# Reading a binder against a CBS domain-containing protein, mutant by mutant

The target is a CBS domain-containing protein from Candidatus Desantisbacteria, and the sequence shown may be one domain of it.

Target sequence: MNNDNPILVSDVMDREVIFISPGTTLQELLKKFRGFHTFPVVPVVNKEGIMIGTISFRGLIEIFQTKGTSLIKGVPFLEKEEVDIFNLDIDEDAGVLFIAQDIMDAKFLHLDEDMPLEKAYTTMKINSVDRLPVTDKEGRLTGIIGVFDILLAIFEKKGLIK

Starting binder, a minibinder of 82 residues: MTEEELNQIERELKQQYQGLLVAAAKEIKRELKKKNGGGSVDEEEFLRLLEEARQPLYPIKMRAVQYKEEEYERERARERGR

Folding the sequences together gives this model.
Amino acid sequence: MNNDNPILVSDVMDREVIFISPGTTLQELLKKFRGFHTFPVVPVVNKEGIMIGTISFRGLIEIFQTKGTSLIKGVPFLEKEEVDIFNLDIDEDAGVLFIAQDIMDAKFLHLDEDMPLEKAYTTMKINSVDRLPVTDKEGRLTGIIGVFDILLAIFEKKGLIK
Amino acid sequence: MTEEELNQIERELKQQYQGLLVAAAKEIKRELKKKNGGGSVDEEEFLRLLEEARQPLYPIKMRAVQYKEEEYERERARERGR
Repeated sequence: MNNDNPILVSDVMDREVIFISPGTTLQELLKKFRGFHTFPVVPVVNKEGIMIGTISFRGLIEIFQTKGTSLIKGVPFLEKEEVDIFNLDIDEDAGVLFIAQDIMDAKFLHLDEDMPLEKAYTTMKINSVDRLPVTDKEGRLTGIIGVFDILLAIFEKKGLIK
Repeated sequence: MTEEELNQIERELKQQYQGLLVAAAKEIKRELKKKNGGGSVDEEEFLRLLEEARQPLYPIKMRAVQYKEEEYERERARERGR
């Protein structure tokens, strides 16, 4: 029988994570990700290194959505109507007006460093996400892990790659 | 209350907070423009006043997070009652 110690998230995760501070302006954020061709879920980290939120692509475009349809008759609705990105309501000062603290979701998904890799995969599958930030026991951001990182680790263990 | 309804309430409160922040920014800019005879606005003073306005408004955004957390705790309690 093999002597498997479980593979942990910390064994596989990427320790070089792009993150921003809560005071990062919207303009700075957008410039930081120019040329990436996609907008990832971006961790927001305070001066102590504690992860305090995330910014998603949806969170960015929601800043500029017309609010009338979401407030019709005061009844909460399911998701707003389809967003028309060609008719966003963009204030001239939006780039410096909004900071990451204004845009972020303060309740966010994350993984623990010491979580077994199988549980990390299950968490991603259940929540329909392919990448999650990783924190230590104090909530400090320590890495990021994706489903592809997990797959590569399995392939290495099985000898498909070195 | 469903997960989708909770998410919608959270989005609405976050957007309400963001809308109030925009309104405050417009008011601040209007007042600074009057002070400067209709000319350009001192950006450093604008950002300072905006930060002062942000702080009392931020609890609106955080109320959405608290409300969603309370709903999750009620759901967990029902599931544990087996």

Every structure and every outcome below was computed, with binding judged from the modelled complexes; nothing was measured.

## 1. Y to H at position 58

This mutant changed Y to H at position 58, in the binder's second helix, and was predicted to be very harmful. In the starting design, Y58 lay against the target's Q101, on a helix. The model of the mutant was too uncertain to say where H58 went, so there are no new contacts to compare. A likely reason is that histidine is smaller and more polar than tyrosine and covers Q101 less well. The starting design remained the incumbent.

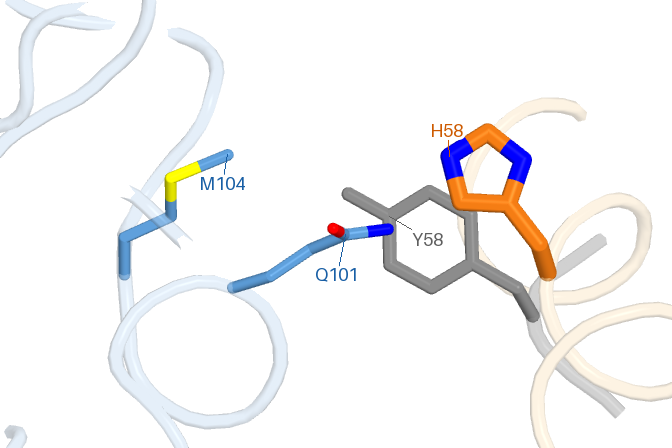
Y to H at position 58, with the old side chain in gray, the new one in orange and target residues Q101 and M104 in blue. In every panel, a dashed line is a polar contact in that particular model; only those that persist from model to model count as bonds in the text.

## 2. E to F at position 4

Here E became F at position 4, near the start of the binder's first helix. The change was computed to be neither favorable nor unfavorable. E4 had rested against the target's L78, and F4 kept no lasting contact with the target. A greasy ring might look like a better partner for leucine, but the model did not place it there. The old contact probably contributed little, since losing it cost nothing visible. The incumbent stayed as it was.

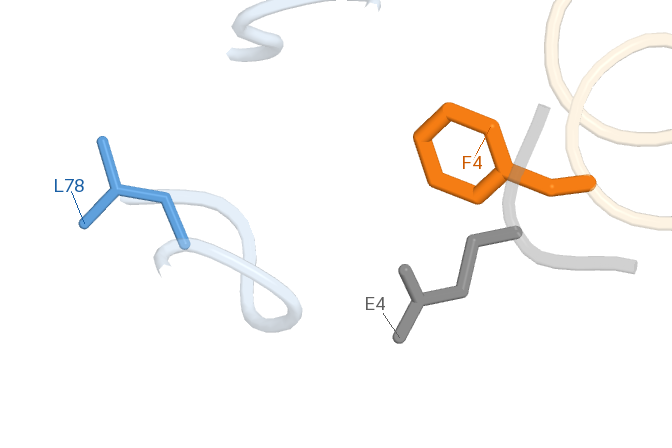
E to F at position 4, with target residue L78.

## 3. Q to R at position 8

The third mutant put R in place of Q at position 8, also in helix 1, and was predicted to be harmless but no help. Q8 had made only marginal contact with the target's S70 and K80, and R8 made none that lasted. One plausible reason is charge: arginine and K80 are both positive, so there was little to draw them together. Elsewhere, the binder's L21 lost its contact with the target's L97, again without a visible change in the prediction. The starting design was kept.

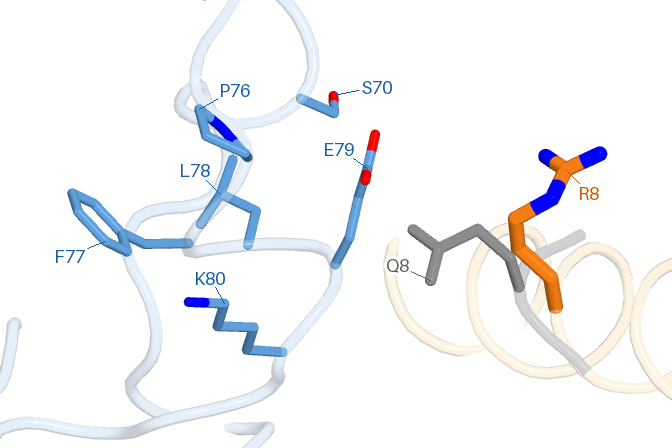
Q to R at position 8, with target residues S70, P76, F77, L78, E79 and K80.

## 4. Q to N at position 8 and E to H at position 12

Two helix 1 changes came together in this mutant: Q to N at position 8 and E to H at position 12. The pair was expected to bind about as well as the incumbent. N8 swapped its slight contacts with S70 and K80 for equally slight ones with F77 and L78. E12 had only grazed S70, and H12 held on to nothing. Both residues seem to sit at the rim of the interface, where a change of side chain has little to act on. Neither change was carried forward.

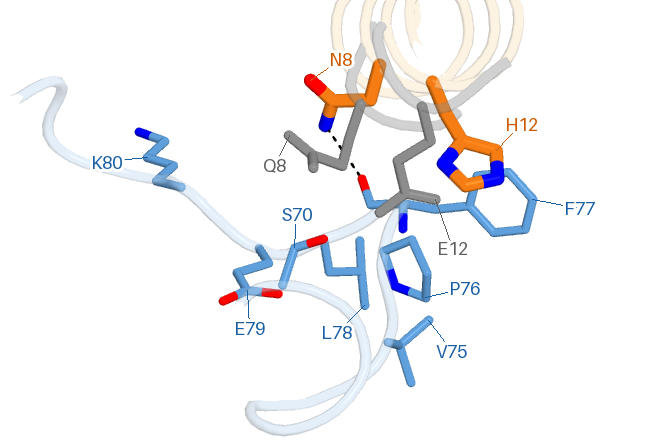
Q to N at position 8 and E to H at position 12, with target residues S70, V75, P76, F77, L78, E79 and K80.

## 5. E to D at position 12

Position 12 was changed again, this time alone, from E to D. Predicted binding was essentially unchanged. The shorter acid kept a light touch on the target's S70 and added equally light ones with L71 and K73. Aspartate keeps the negative charge of glutamate, yet no salt bridge to K73 appeared, which may be why nothing was gained. The starting design was still the incumbent.

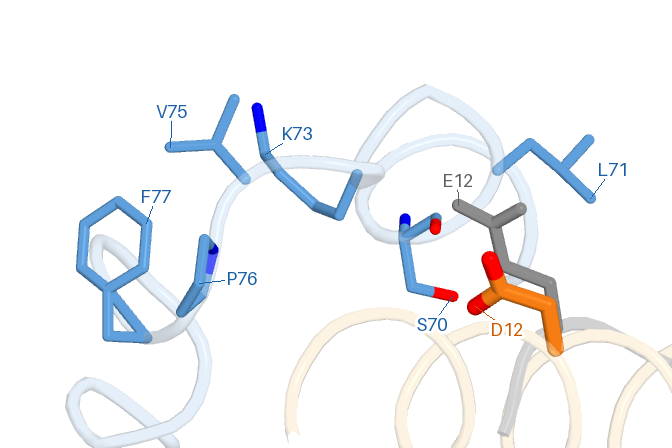
E to D at position 12, with target residues S70, L71, K73, V75, P76 and F77.

## 6. P to A at position 59

This mutant replaced P with A at position 59, within helix 2, and was predicted to strengthen binding by a large margin. The contacts do not explain it: neither P59 nor A59 held any lasting contact with the target, and the nearby K61 even lost its hydrogen bond to the backbone of M104. The likelier cause lies inside the binder. Proline fits poorly within a helix and alanine fits well, so the change may have given helix 2 a better shape for presenting its neighbors. The mutant became the new incumbent, with A59 carried forward.

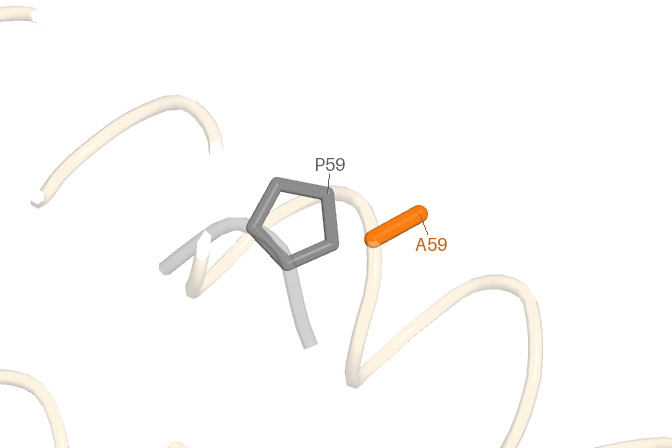
P to A at position 59, where no target residue is close enough to be drawn.

## 7. K to E at position 68

On the A59 background, K became E at position 68, further along helix 2. This reversed a charge, yet the mutant was predicted to be harmless, with no real gain or loss. K68 had no lasting contact with the target, and neither did E68. With no partner in reach, the sign of the charge probably had little to act on. The incumbent kept its lysine.

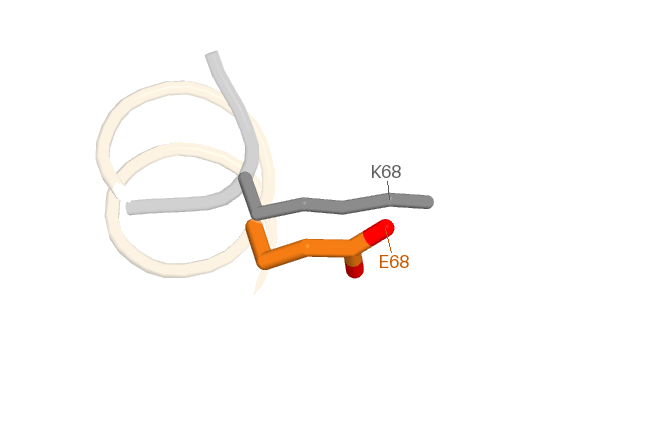
K to E at position 68, where no target residue is close enough to be drawn.

## 8. K to E at position 14 and Y to I at position 17

Two changes were made together in the middle of helix 1: K to E at position 14 and Y to I at position 17. The double mutant was expected to be a far weaker binder. In the incumbent, K14 formed a hydrogen bond to the backbone of the target's I103 and a salt bridge with D105, while Y17 both hydrogen-bonded to D102 and lay against it. The mutant's own pose was too uncertain to read. Glutamate would bring a negative charge toward the acidic D105, and isoleucine cannot make tyrosine's side-chain hydrogen bond, so either change could be to blame. This mutant alone cannot divide the damage between them. The incumbent stood.

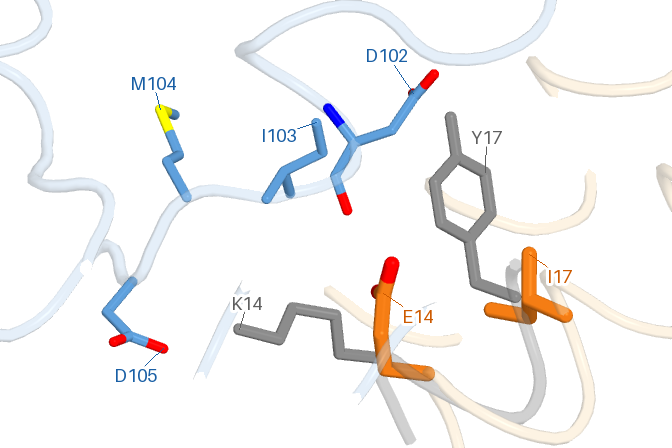
K to E at position 14 and Y to I at position 17, with the variant laid onto the earlier design's pose and target residues D102, I103, M104 and D105.

## 9. E to W at position 10 and L to V at position 50

This mutant paired E to W at position 10, in helix 1, with L to V at position 50, in helix 2. Together they were computed to be favorable, a clear improvement. E10 had formed a salt bridge with the target's K107, in a loop; W10 gave up that charge pairing and lay against K107 instead. V50 kept the contact with L97 that L50 had made. Around them, M62 came to rest on A106, and V65 and E69 on K107. The gain may come from this broader cover over the loop, but the two changes were never separated, so neither can claim the credit. Both were carried forward in the new incumbent.

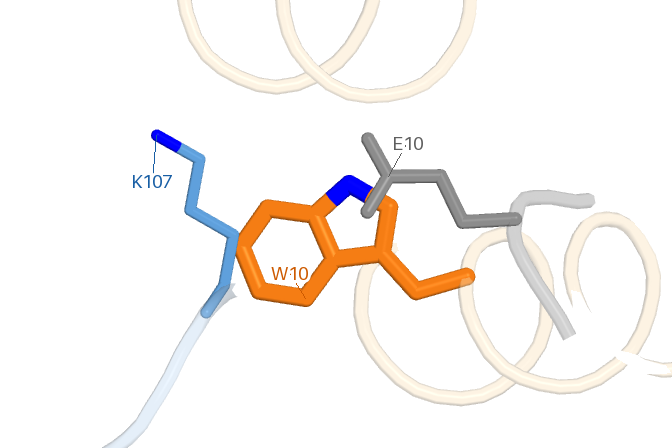
E to W at position 10, with target residue K107.

## 10. Q to D at position 66

At position 66, in helix 2, Q became D, and this single change was predicted to be helpful, by a clear margin. Q66 had only brushed the target's K107, while D66 formed a salt bridge with it. Opposite charges offer a simple reason: a neutral side chain at the edge of a lysine was replaced by an acidic one that could pair with it. D66 joined W10, V50 and A59 in the new incumbent.

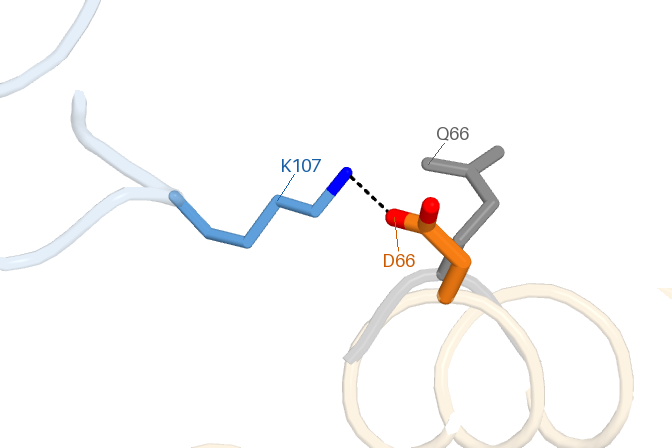
Q to D at position 66, with target residue K107.

## 11. K to R at position 26

Next came K to R at position 26, in helix 1, a swap of one positive side chain for another. It was expected to make the binder neither stronger nor weaker. K26 was only skimming the target's D91, in a loop, whereas R26 formed a salt bridge with it, and the binder's F46 also settled against D93. The contacts look better, but the prediction did not follow them. Perhaps a lysine near D91 already supplied most of what charge could offer there. The incumbent was unchanged.

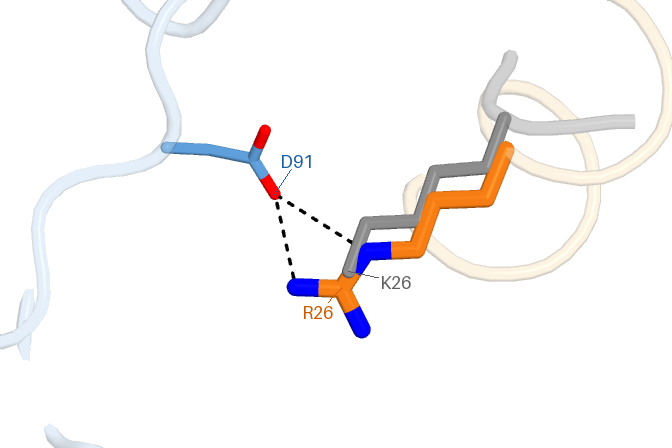
K to R at position 26, with target residue D91.

## 12. K to E at position 29

This mutant reversed the charge at position 29, near the end of helix 1, from K to E. Despite that, it was predicted to bind about as well as the incumbent. K29 had formed salt bridges with the target's E92 and D93; E29 lost them and sat close to D93 with the same negative charge. L47 also let go of V96. On charge alone this should have hurt, and the contacts do not explain why it did not. The lysine was retained.

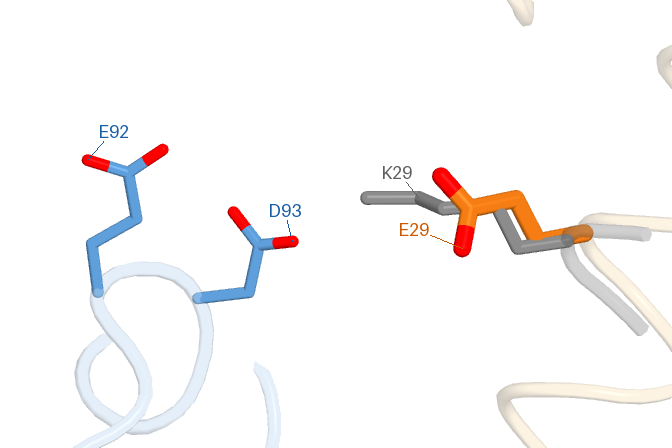
K to E at position 29, with target residues E92 and D93.

## 13. Y to L at position 17

Position 17 returned, now alone, with Y changed to L. The change was predicted to weaken binding severely. Y17 had hydrogen-bonded to D102 and rested against it, and L17 made no lasting contact with the target. Leucine is greasy but has neither a hydroxyl group nor an aromatic ring, which probably leaves it with little to offer D102. R11 also lost R58, M62 lost A106 and V65 lost K107, while N7 gained a contact with K107. This mutant shows that losing the tyrosine is costly by itself in the model. The incumbent kept Y17.

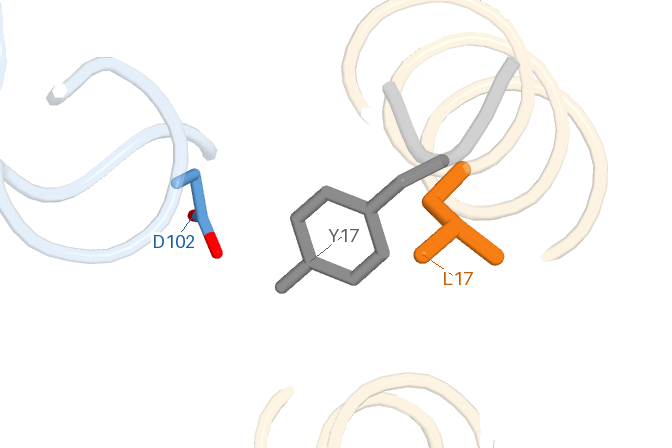
Y to L at position 17, with target residue D102.

## 14. K to L at position 14 and F to L at position 46

K to L at position 14, in helix 1, came together with F to L at position 46, in helix 2. The pair was computed to be highly unfavorable. L14 lost both the hydrogen bond to the backbone of I103 and the salt bridge with D105, keeping only faint contacts with D102, I103 and M104. F46 had merely touched D93, and L46 did not hold even that. Leucine carries no charge to offer D105, so position 14 is the likelier culprit, though this mutant does not prove it. Neither change was kept.

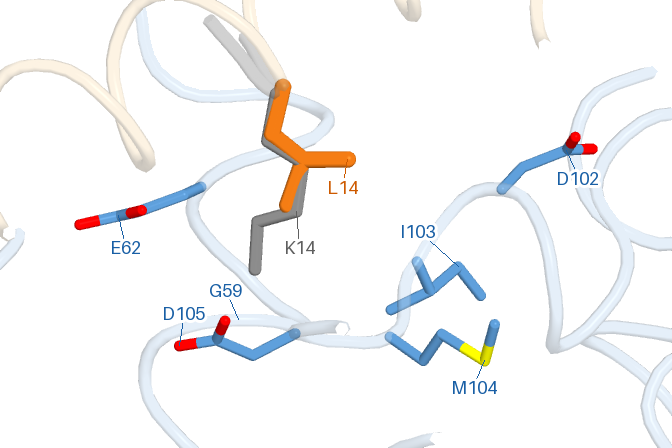
K to L at position 14, with target residues G59, E62, D102, I103, M104 and D105.

## 15. G to W at position 19

Here the smallest residue gave way to the largest: G to W at position 19, in helix 1. The mutant was predicted to be harmless, with no benefit to show for its size. G19 had barely met the target's K67, in a loop, and W19 lay squarely against it, while F46 gained a contact with D93. K67 may simply be too far out on the rim for the added surface to matter. The incumbent kept its glycine.

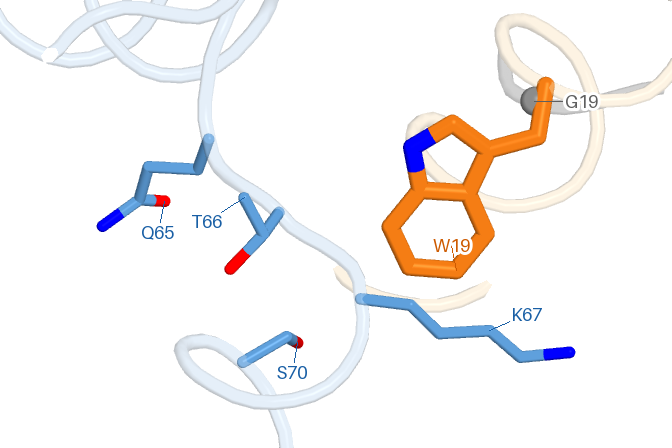
G to W at position 19, with target residues Q65, T66, K67 and S70.

## 16. K to H at position 14

K to H at position 14 was tested alone, and it was expected to make a much weaker binder. H14 was not idle: it hydrogen-bonded to the backbone of D102 and M104 and rested on D102. W10 also reached D105 and A106, and N7 reached K107. But the salt bridge from position 14 to D105 was gone, R11 drew away from R58, and Q18 lost F98. Histidine is shorter than lysine and often uncharged, so it probably could not replace that charge pairing. The incumbent held.

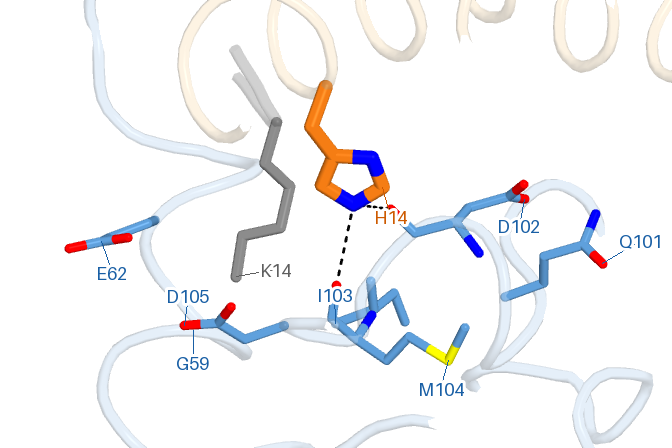
K to H at position 14, with target residues G59, E62, Q101, D102, I103, M104 and D105.

## 17. R to N at position 11

The last mutant changed R to N at position 11, in helix 1, and its predicted binding was no different from the incumbent's. R11 had paired with the target's E62 in a salt bridge while lying against R58, a residue of its own charge. N11 kept a hydrogen bond to E62 and dropped the contact with R58; F46 again gained D93. Losing a salt bridge and losing a like-charge neighbor may roughly have cancelled out. R11 stayed.

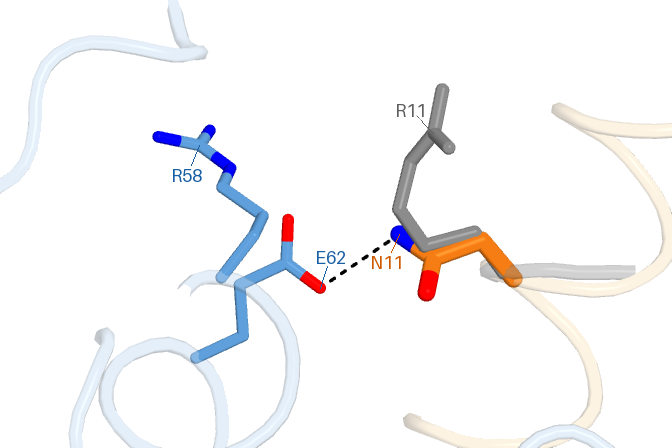
R to N at position 11, with target residues R58 and E62.

## The final design

The best design of the run was the incumbent set by the tenth mutant. It carries W10, V50, A59 and D66, and is predicted to be a far stronger binder than the starting design.

Final binder: MTEEELNQIWRELKQQYQGLLVAAAKEIKRELKKKNGGGSVDEEEFLRLVEEARQPLYAIKMRAVDYKEEEYERERARERGR

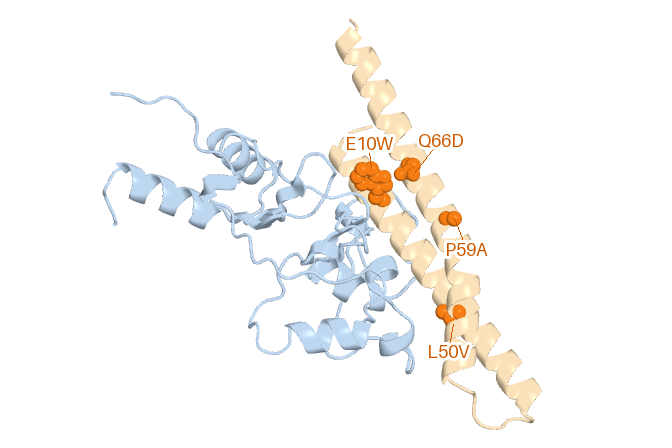
The whole final complex, with the target in pale blue, the binder in pale orange and the side chains that differ from the start as orange spheres.

## What this target wants from a binder

The predictions favor a firm hold on the target's stretch from D102 to D105, made from the middle of helix 1. Position 14 wants lysine: glutamate, leucine and histidine all came with large predicted losses, and histidine did so alone, even with new hydrogen bonds. What all three lack is lysine's dependable positive charge for D105. Position 17 wants tyrosine, which both hydrogen-bonds to D102 and covers it; leucine alone failed there, and isoleucine failed alongside a second change.

In helix 2, position 58 favors tyrosine against Q101 over histidine. Position 59 favors alanine over proline, probably for the sake of the helix, since it touches nothing on the target.

The target's K107 rewards an acidic partner, as D66 showed. Tryptophan at position 10 also covers K107, but it arrived with valine at position 50, so its own worth is unsettled. Valine at 50 still meets L97, beside L21 and A25, while V22 and Q18 cover F98. R54 reaches the backbone of L97 and pairs with D102. Those residues fit a greasy patch with an acidic edge, but L21, A25, V22, Q18 and R54 were never varied, so their importance is only inferred.

Positions 4, 8, 11, 12, 19, 26, 29 and 68 tolerated the changes tried, so they look like poor places to seek large gains. The main things to avoid are losing the positive charge at 14, putting a plain greasy side chain at 17, and placing proline within helix 2. It is also wise not to judge a mutant by new contacts alone: R26 and W19 both gained them without any predicted benefit.